# A minibinder against an orphan protein from Pseudoalteromonas

The surface covered by the binder lies mostly near the C-terminal end of the target, an orphan protein from Pseudoalteromonas (the sequence may be one domain of it). Helices and loops meet here, mixing aliphatic side chains with polar and charged ones.

Target sequence: MLNSYPQLLVIYNELEIAHNQQEQQECLHSVTQSELSDVRVLNKQGDYLNLQGTVYPKLNGEQLAQLVTAYLLNEGQCCLGKIKTLSTAQAFDLLGL

Starting binder, 63 residues: GRRERRRRRRRPFLKFLATLTAAETIDIMAYLAYIYQNNPSEEVREQALRQLKMAITYFKLFN

A model of the two together, with the target as the first chain:
């Protein structure tokens, strides 16, 4: 679950992609100790966890759409404003994962 | 963003999809399916599958 890749990291309301544990640790190197407790991991199965493996209620589709579209905008994609909701599967597929 | 990170690679395929009509998208999906089913390289087949999933998801979101 927590070691299932690829996975999405939610860090201070921003999305990062980790394809393996090394990439996950790279994403976390800049995260302060106080922010580590707020990090969430989303895997392809839809599990939503903290870094200790505590299970949380799944992200709703609107929250996930906001995170994914913000991520894609930061990468130079535009014209995503029609996307209001995404399932976990749709999010991973849209990100090419 | 909030913290410094190396610049991420752009997603040129998704940007390309945004320029297409529905009919053009369907043609691209058919071609990607053909590559996935027939290309001798596993790496090329896997890339085609990832692009196919992106195209299908994008198509469904806007149609």
């Amino acid at each position: 679950m927590l070691n299932s890749y690829p996975q999405l990291l939610v860090i201070y309301n921003e999305l990062e992609i980790a394809h393996n544990q090394q990439e996950q640790q790279e994403c976390l190197h800049s995260v302060t100790q106080s922010e580590l407790s707020d990090v969430r991991v989303l895997n392809k199965q839809g599990d939503y966890l903290n870094l200790q493996g505590t299970v949380y209620p799944k992200l709703n589709g609107e929250q996930l759409a906001q995170l994914v579209t913000a991520y894609l905008l930061n990468e130079g994609q535009c014209c995503l404003g029609k996307i209001k909701t995404l399932s976990t599967a749709q999010a991973f597929d849209l990100l090419g994962l | 963003g909030r913290r410094e990170r190396r610049r991420r690679r752009r997603r040129p395929f998704l940007k390309f999809l945004a320029t297409l009509t529905a009919a053009e998208t369907i043609d691209i999906m058919a071609y990607l399916a053909y590559i996935y089913q027939n290309n001798p390289s596993e790496e090329v087949r896997e890339q085609a599958l990832r692009q196919l999933k992106m195209a299908i998801t994008y198509f469904k979101l806007f149609n």

Every structure and outcome here is computed, and none comes from a binding experiment. The starting design, which the modelling cannot place on the target with confidence, is the first running best. Each variant is made from the running best and compared with it.

## R5E/F62K

R5E/F62K leaves predicted binding about the same. E5, in the binder's N-terminal loop, finds no lasting partner, while K62 in helix 3 only grazes target K82. The starting design remains the running best.

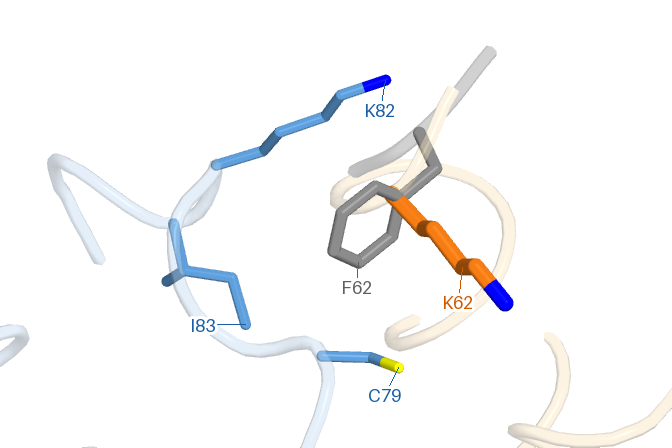
F62K near target C79, K82 and I83, with the old side chain gray, the new one orange and target residues blue. The close-ups each come from a single predicted structure, whose polar contacts are dashed; the description keeps to bonds found in a majority of the models.

## R3Y/L61M

With R3Y in the loop and L61M in helix 3, predicted binding is weaker. Neither parent nor variant has a reliable pose, so contacts cannot explain the difference. Both mutations are dropped.

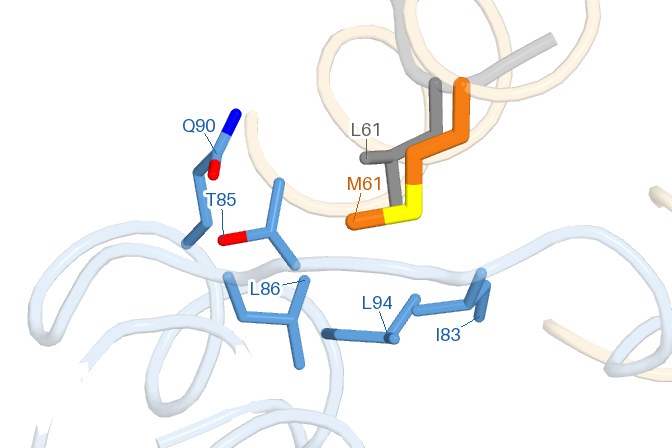
L61M with target I83, T85, L86, Q90 and L94.

## R6G/K60E

R6G/K60E is predicted to strengthen binding, and becomes the running best. The binder now has a defined position, with E60 in helix 3 brushing target Q90 and G6 in the loop making no persistent contact. Lowering the binder's considerable positive charge may help, although R5E/F62K shows that simply removing a loop arginine is no guarantee. The two mutations share the credit.

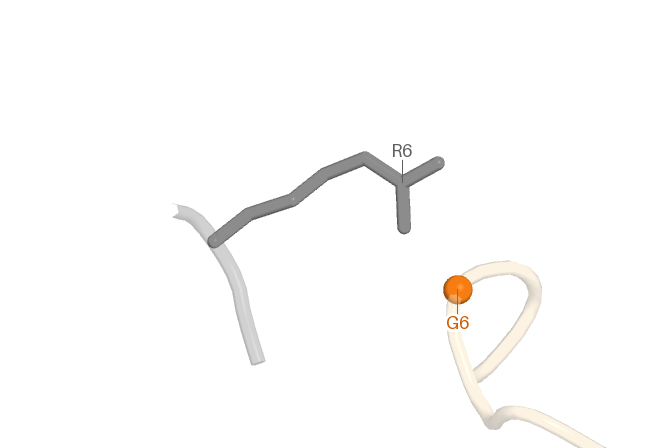
R6G, with the old binder laid onto the new pose and no target residue close enough to draw.

## K15A

The modelled interaction gets stronger with K15A, which is carried forward. In helix 1, the lysine had hydrogen-bonded to the backbone of target G76. Alanine gives this up but keeps the main-chain hydrogen bond to target Q77, and binder M54 moves its packing from target G96 to L94. Alanine favors helices and has no flexible side chain to immobilize, which may outweigh the lost bond.

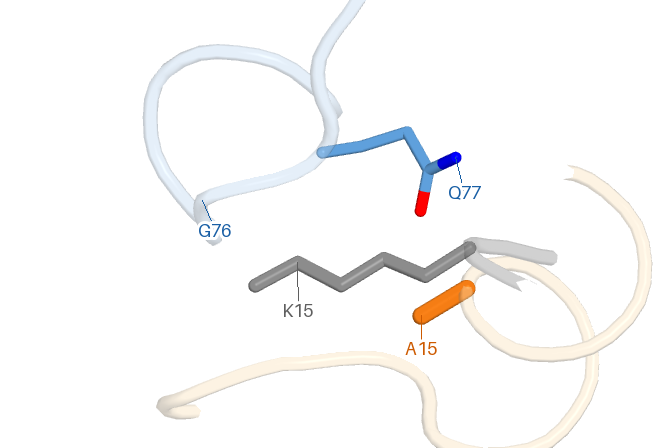
K15A beside target G76 and Q77.

## Y58F

Computed binding hardly moves with Y58F. Both rings at this helix 3 position make only glancing contact with target L94, so the hydroxyl appears to add little. Binder M54 returns from target L94 to G96. The running best keeps tyrosine.

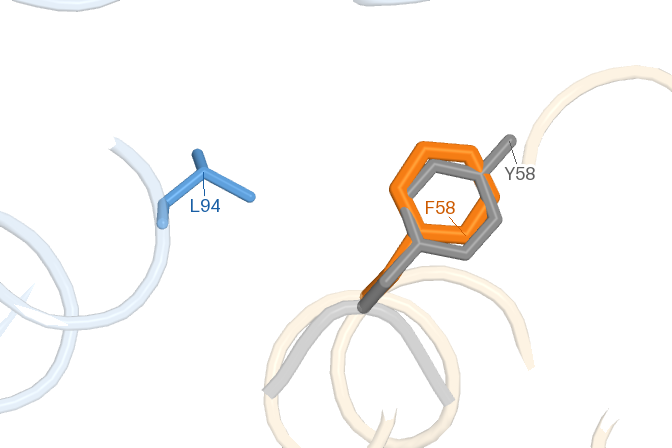
Y58F next to target L94.

## R10E/L61I

R10E/L61I makes predicted binding much weaker and is discarded. Binder R10 had lightly touched target E75, and L61 had packed against target I83, L86 and L94; the variant has no dependable pose. Glutamate could be repelled by E75, and β-branched isoleucine could fit the hydrophobic patch poorly, but the effects cannot be separated.

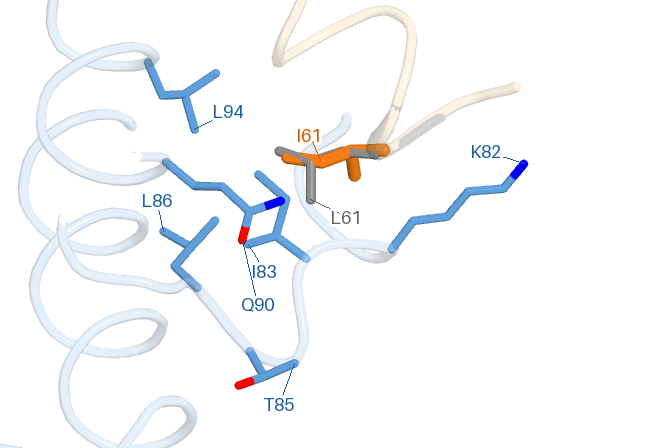
L61I among target K82, I83, T85, L86, Q90 and L94.

## R3N/T57Y

Computed binding goes down sharply with R3N/T57Y, and the pair is dropped. Binder R3 had only skimmed target E16, whereas T57 in helix 3 had rested against target Q90 and L94. The variant cannot be placed with confidence. A bulky ring crowding the threonine's site is a plausible cause, though it is not tested alone.

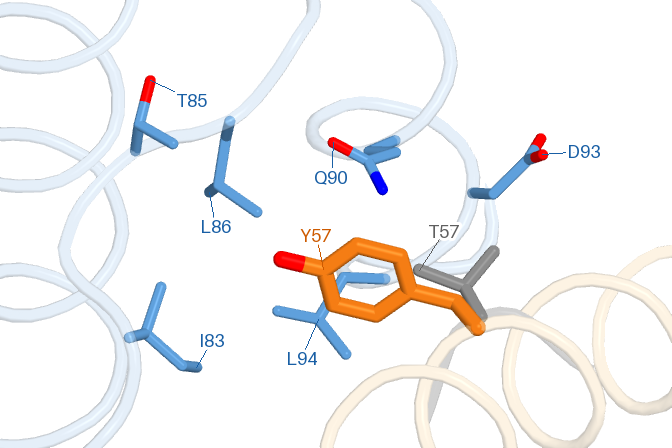
T57Y laid onto the earlier pose, with target I83, T85, L86, Q90, D93 and L94.

## R10H

R10H is predicted to weaken binding, so arginine stays. Both residues barely reach target E75, and binder M54 slips from target L94 to G96. These contacts explain little, but a long cationic side chain probably suits the acidic neighbor better than a shorter, mostly neutral one.

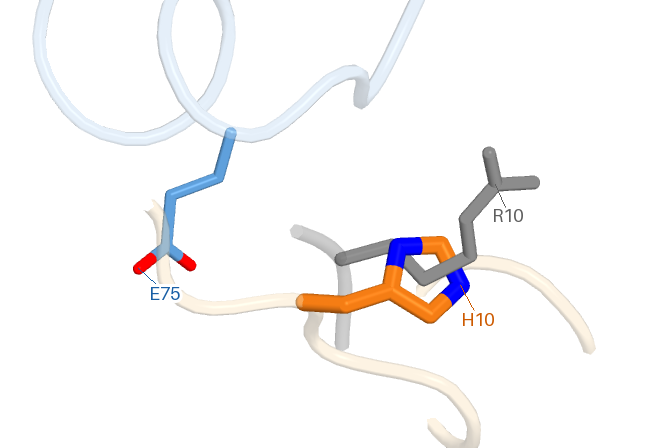
R10H near target E75.

## F62Y

Predicted binding is essentially unchanged by F62Y. Tyrosine preserves the packing on target K82 and I83 and adds hydrogen bonding to the target backbone from C79 to K82. Binder A18 also packs against target C79, and binder Y58 bonds to that residue's backbone. The new polar contacts may only repay the cost of shedding water. Phenylalanine is retained.

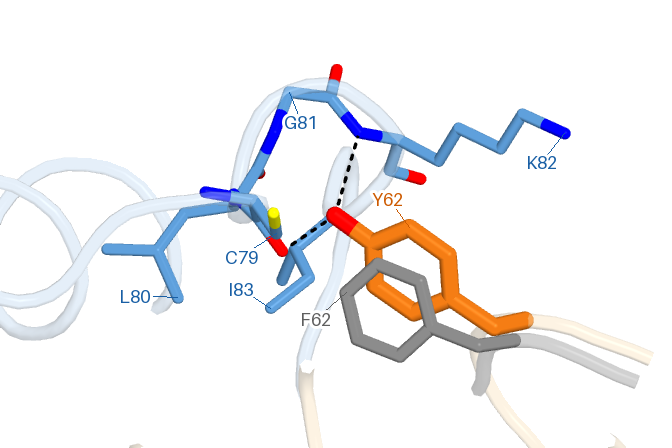
F62Y alongside target C79, L80, G81, K82 and I83.

## R3T

R3T has no appreciable effect on computed binding and is not adopted. The faint contact with target E16 disappears, while binder L14 gains packing on target L94. Arginine seems dispensable at position 3, which adds to the suspicion that T57Y drove the loss in R3N/T57Y.

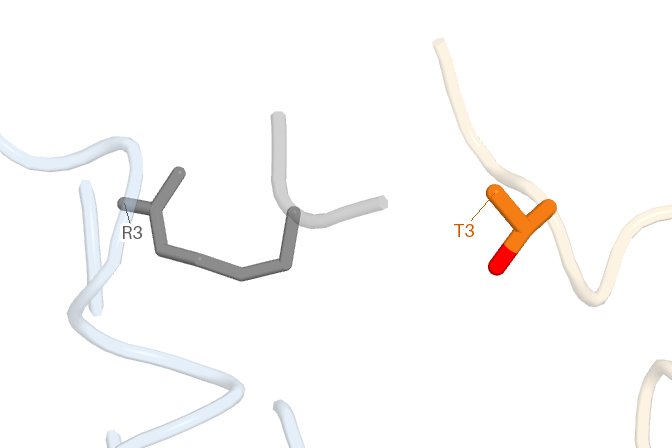
R3T, with the old binder laid onto the new pose and no target residue within drawing range.

## L14E/E60M

The modelled interaction gets far weaker with L14E/E60M, which is set aside. Binder L14 in helix 1 had packed against target L72 and Q77, and E60 had brushed target Q90. No reliable pose remains. Placing a carboxylate against a leucine is probably costly, although losing E60 may also contribute.

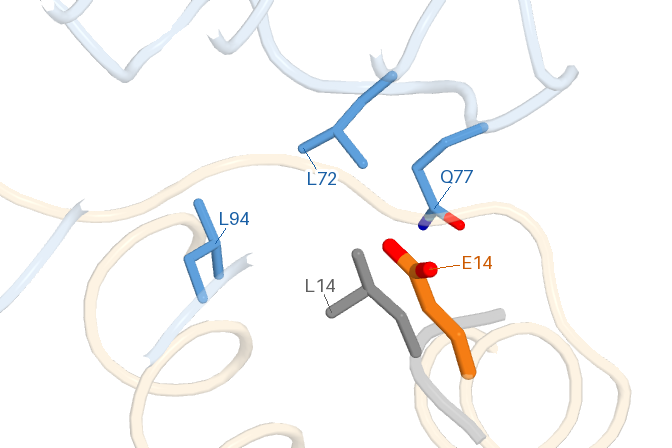
L14E laid onto the earlier pose, with target L72, Q77 and L94.

## Y58M

With Y58M, predicted binding is much stronger, and the variant becomes the running best. Where tyrosine had grazed target L94, methionine packs against both L80 and L94. Its flexible chain can presumably settle where the rigid rings of tyrosine and phenylalanine cannot.

The rest of the interface adjusts. Binder E60 now hydrogen-bonds to target Q90, R10 takes over from R11 in packing on target E75, and M54 moves to target G96. Both M54 and L61 give up their packing on target L94.

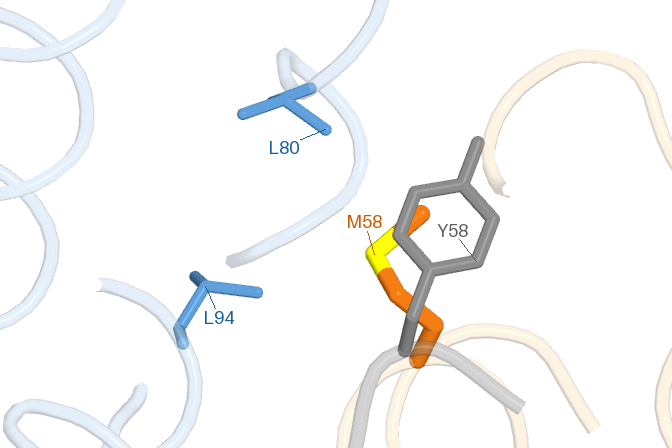
Y58M with target L80 and L94.

## E42P

E42P leaves the modelled interaction about as strong as before. Neither residue has a steady target contact, and the position lies at the start of helix 3, where proline is usually tolerated. Elsewhere, binder K53 approaches the like-charged target K44, and R10 stops packing on target E75. The mutation is not kept.

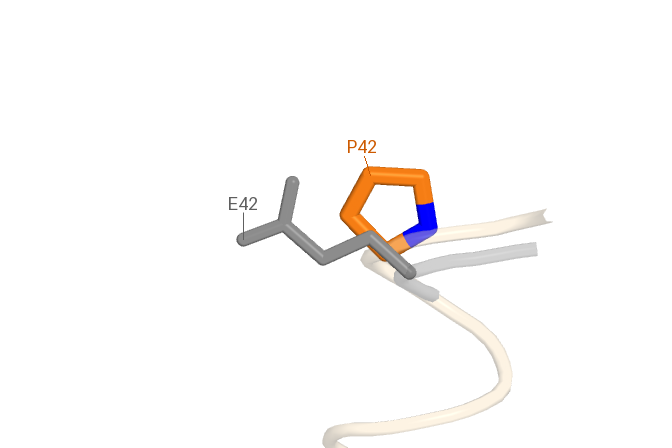
E42P, with no target residue near enough to draw.

## R10N

R10N is predicted to weaken binding greatly and is discarded. Arginine had packed against target E75, and with asparagine the pose becomes uncertain. As with histidine, the loss of reach and positive charge is a likely cause.

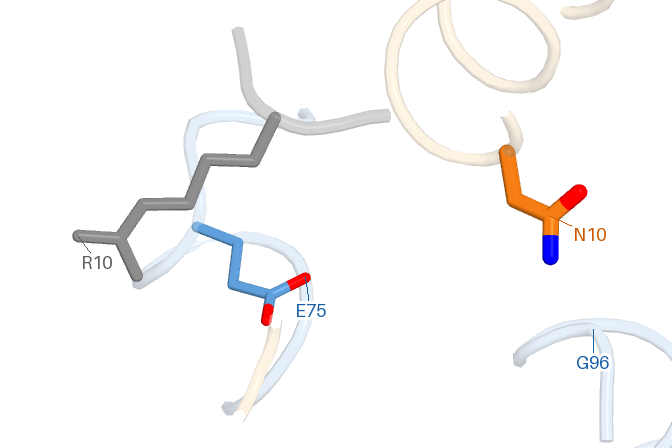
R10N laid onto the earlier pose, with target E75 and G96.

## L61D

Computed binding goes down steeply with L61D, so leucine stays. It had packed against target I83 and L86, whereas the aspartate variant finds no convincing placement. A short, charged side chain would lose its surrounding water on this nonpolar patch and gain little in return.

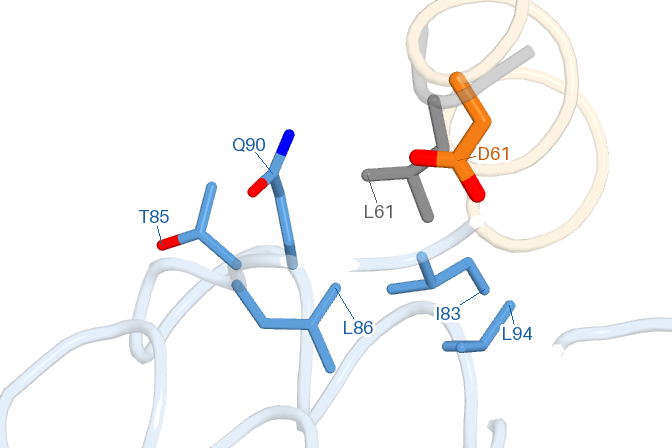
L61D laid onto the earlier pose, with target I83, T85, L86, Q90 and L94.

## R9N/A23E

Predicted binding is stronger with R9N/A23E, the new running best. In the binder's loop, R9 had only grazed target E75. N9 packs against target G76 and Q77, hydrogen-bonding to Q77 and to the G76 backbone, a role that suits a short amide. Position 23 in helix 2 has no regular target contact before or after. The contacts point to N9, but neither mutation is tested alone.

The gain comes even though binder M58 loses its packing on target L80 and binder K53 draws close to target K44.

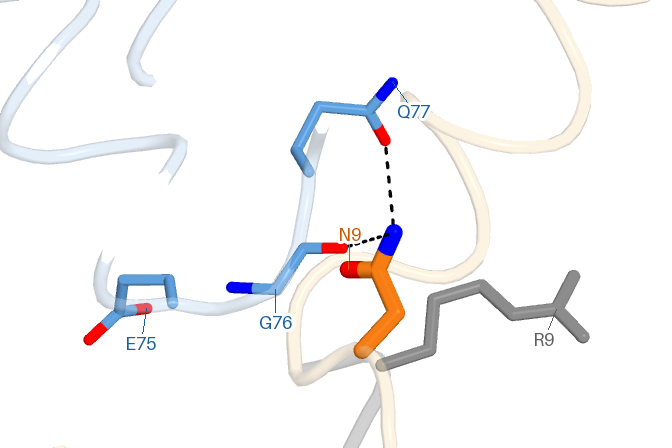
R9N beside target E75, G76 and Q77.

## R10Y/R50S

R10Y/R50S makes the modelled interaction much weaker and is not retained. Binder R10 had packed on target E75 and formed a backbone-to-backbone hydrogen bond with it; tyrosine scarcely touches it. Neighboring N9 loses its hydrogen bonds to target G76 and Q77, although M58 regains target L80. Position 50 in helix 3 skims target G96 either way. R10 may hold the loop in register, but a contribution from R50S cannot be excluded.

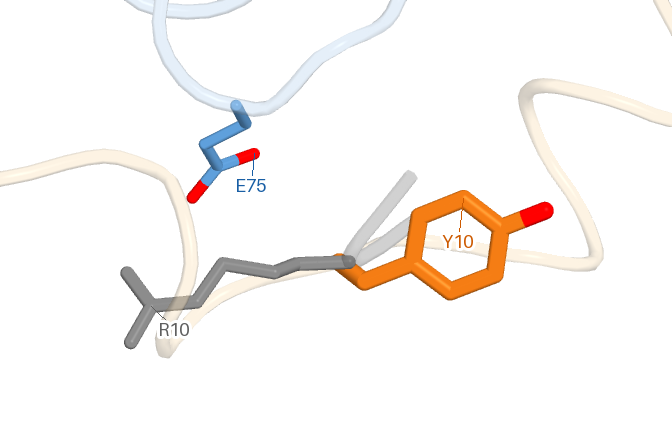
R10Y next to target E75.

## F62M

With F62M, computed binding goes down, and phenylalanine is kept. The ring had covered target L80, K82 and I83, while methionine packs only on K82 and makes a main-chain hydrogen bond to it. Binder M58 regains target L80 and K53 moves away from target K44, but neither makes up the loss. Since tyrosine is tolerated, this site appears to favor a broad aromatic face once the binder is seated.

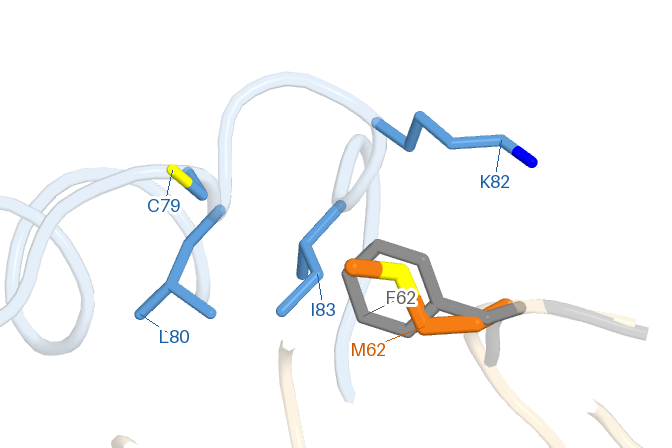
F62M with target C79, L80, K82 and I83.

## R11K/K53R

Predicted binding is far weaker with R11K/K53R, which is dropped. In the loop, R11 had packed on target L72, formed a salt bridge with E75 and hydrogen-bonded to the L95 backbone. Lysine instead bonds only to the E75 backbone. The pose shifts, and binder N9 loses its hydrogen bonds to target G76 and Q77 as M58 regains L80.

Position 53 in helix 3 still packs on target D93 near K44. The likelier cause is therefore the loss of R11's guanidinium group, which can engage several partners at once, though the pair does not isolate it.

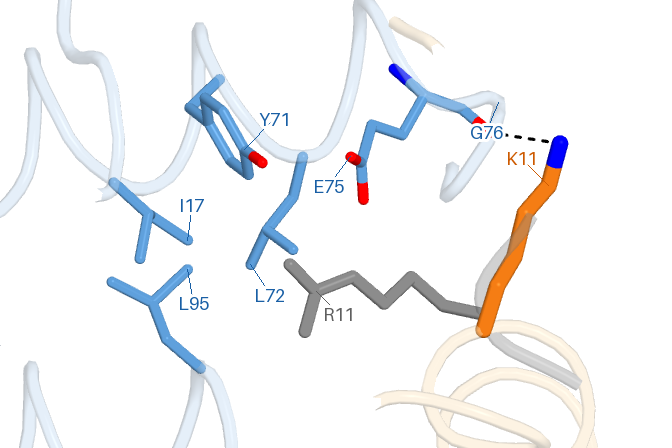
R11K among target I17, Y71, L72, E75, G76 and L95.

## The final design

The best design overall carries R6G/R9N/K15A/A23E/Y58M/K60E. Its predicted binding is much stronger than that of the start, and its interface is modelled with confidence.

Final sequence: GRRERGRRNRRPFLAFLATLTAEETIDIMAYLAYIYQNNPSEEVREQALRQLKMAITMFELFN

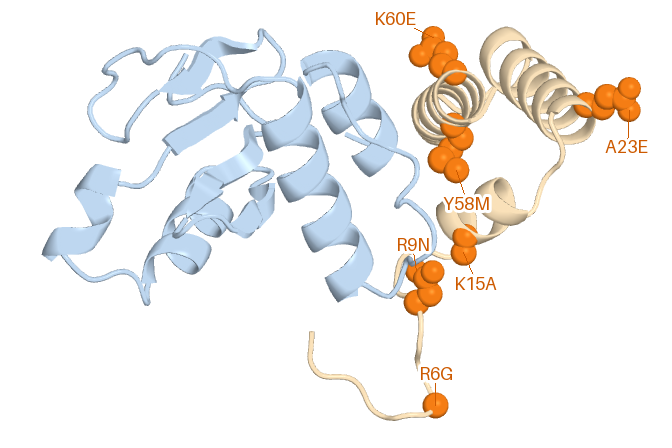
The final complex, with the target pale blue, the binder pale orange and side chains that differ from the start as orange spheres.

## What this target wants from a binder

The predictions favor a binder that engages two neighboring areas. Around target L72 and E75–Q77, they favor a polar loop: arginines at binder positions 10 and 11 by E75, and a short amide at 9 for G76 and Q77. Helix 1 follows with a hydrophobic L14 against L72 and a small A15 whose backbone bonds to Q77.

On the patch formed by target L80, I83, L86 and L94, they favor closely fitted side chains from helix 3: compact T57, flexible M58, aliphatic L61 and an aromatic ring at 62. At the rim, binder E60 bonds to target Q90, M54 rests on G96, and K53 packs on D93.

The clearest things to avoid, judging by single mutations, are aspartate at 61, histidine or asparagine at 10, a ring at 58 and methionine at 62. Paired mutations also caution against charge at 14, bulk at 57 and lysine at 11. Extra hydrogen bonds do not by themselves strengthen predicted binding; the predictions favor side chains whose shape and charge fit their site.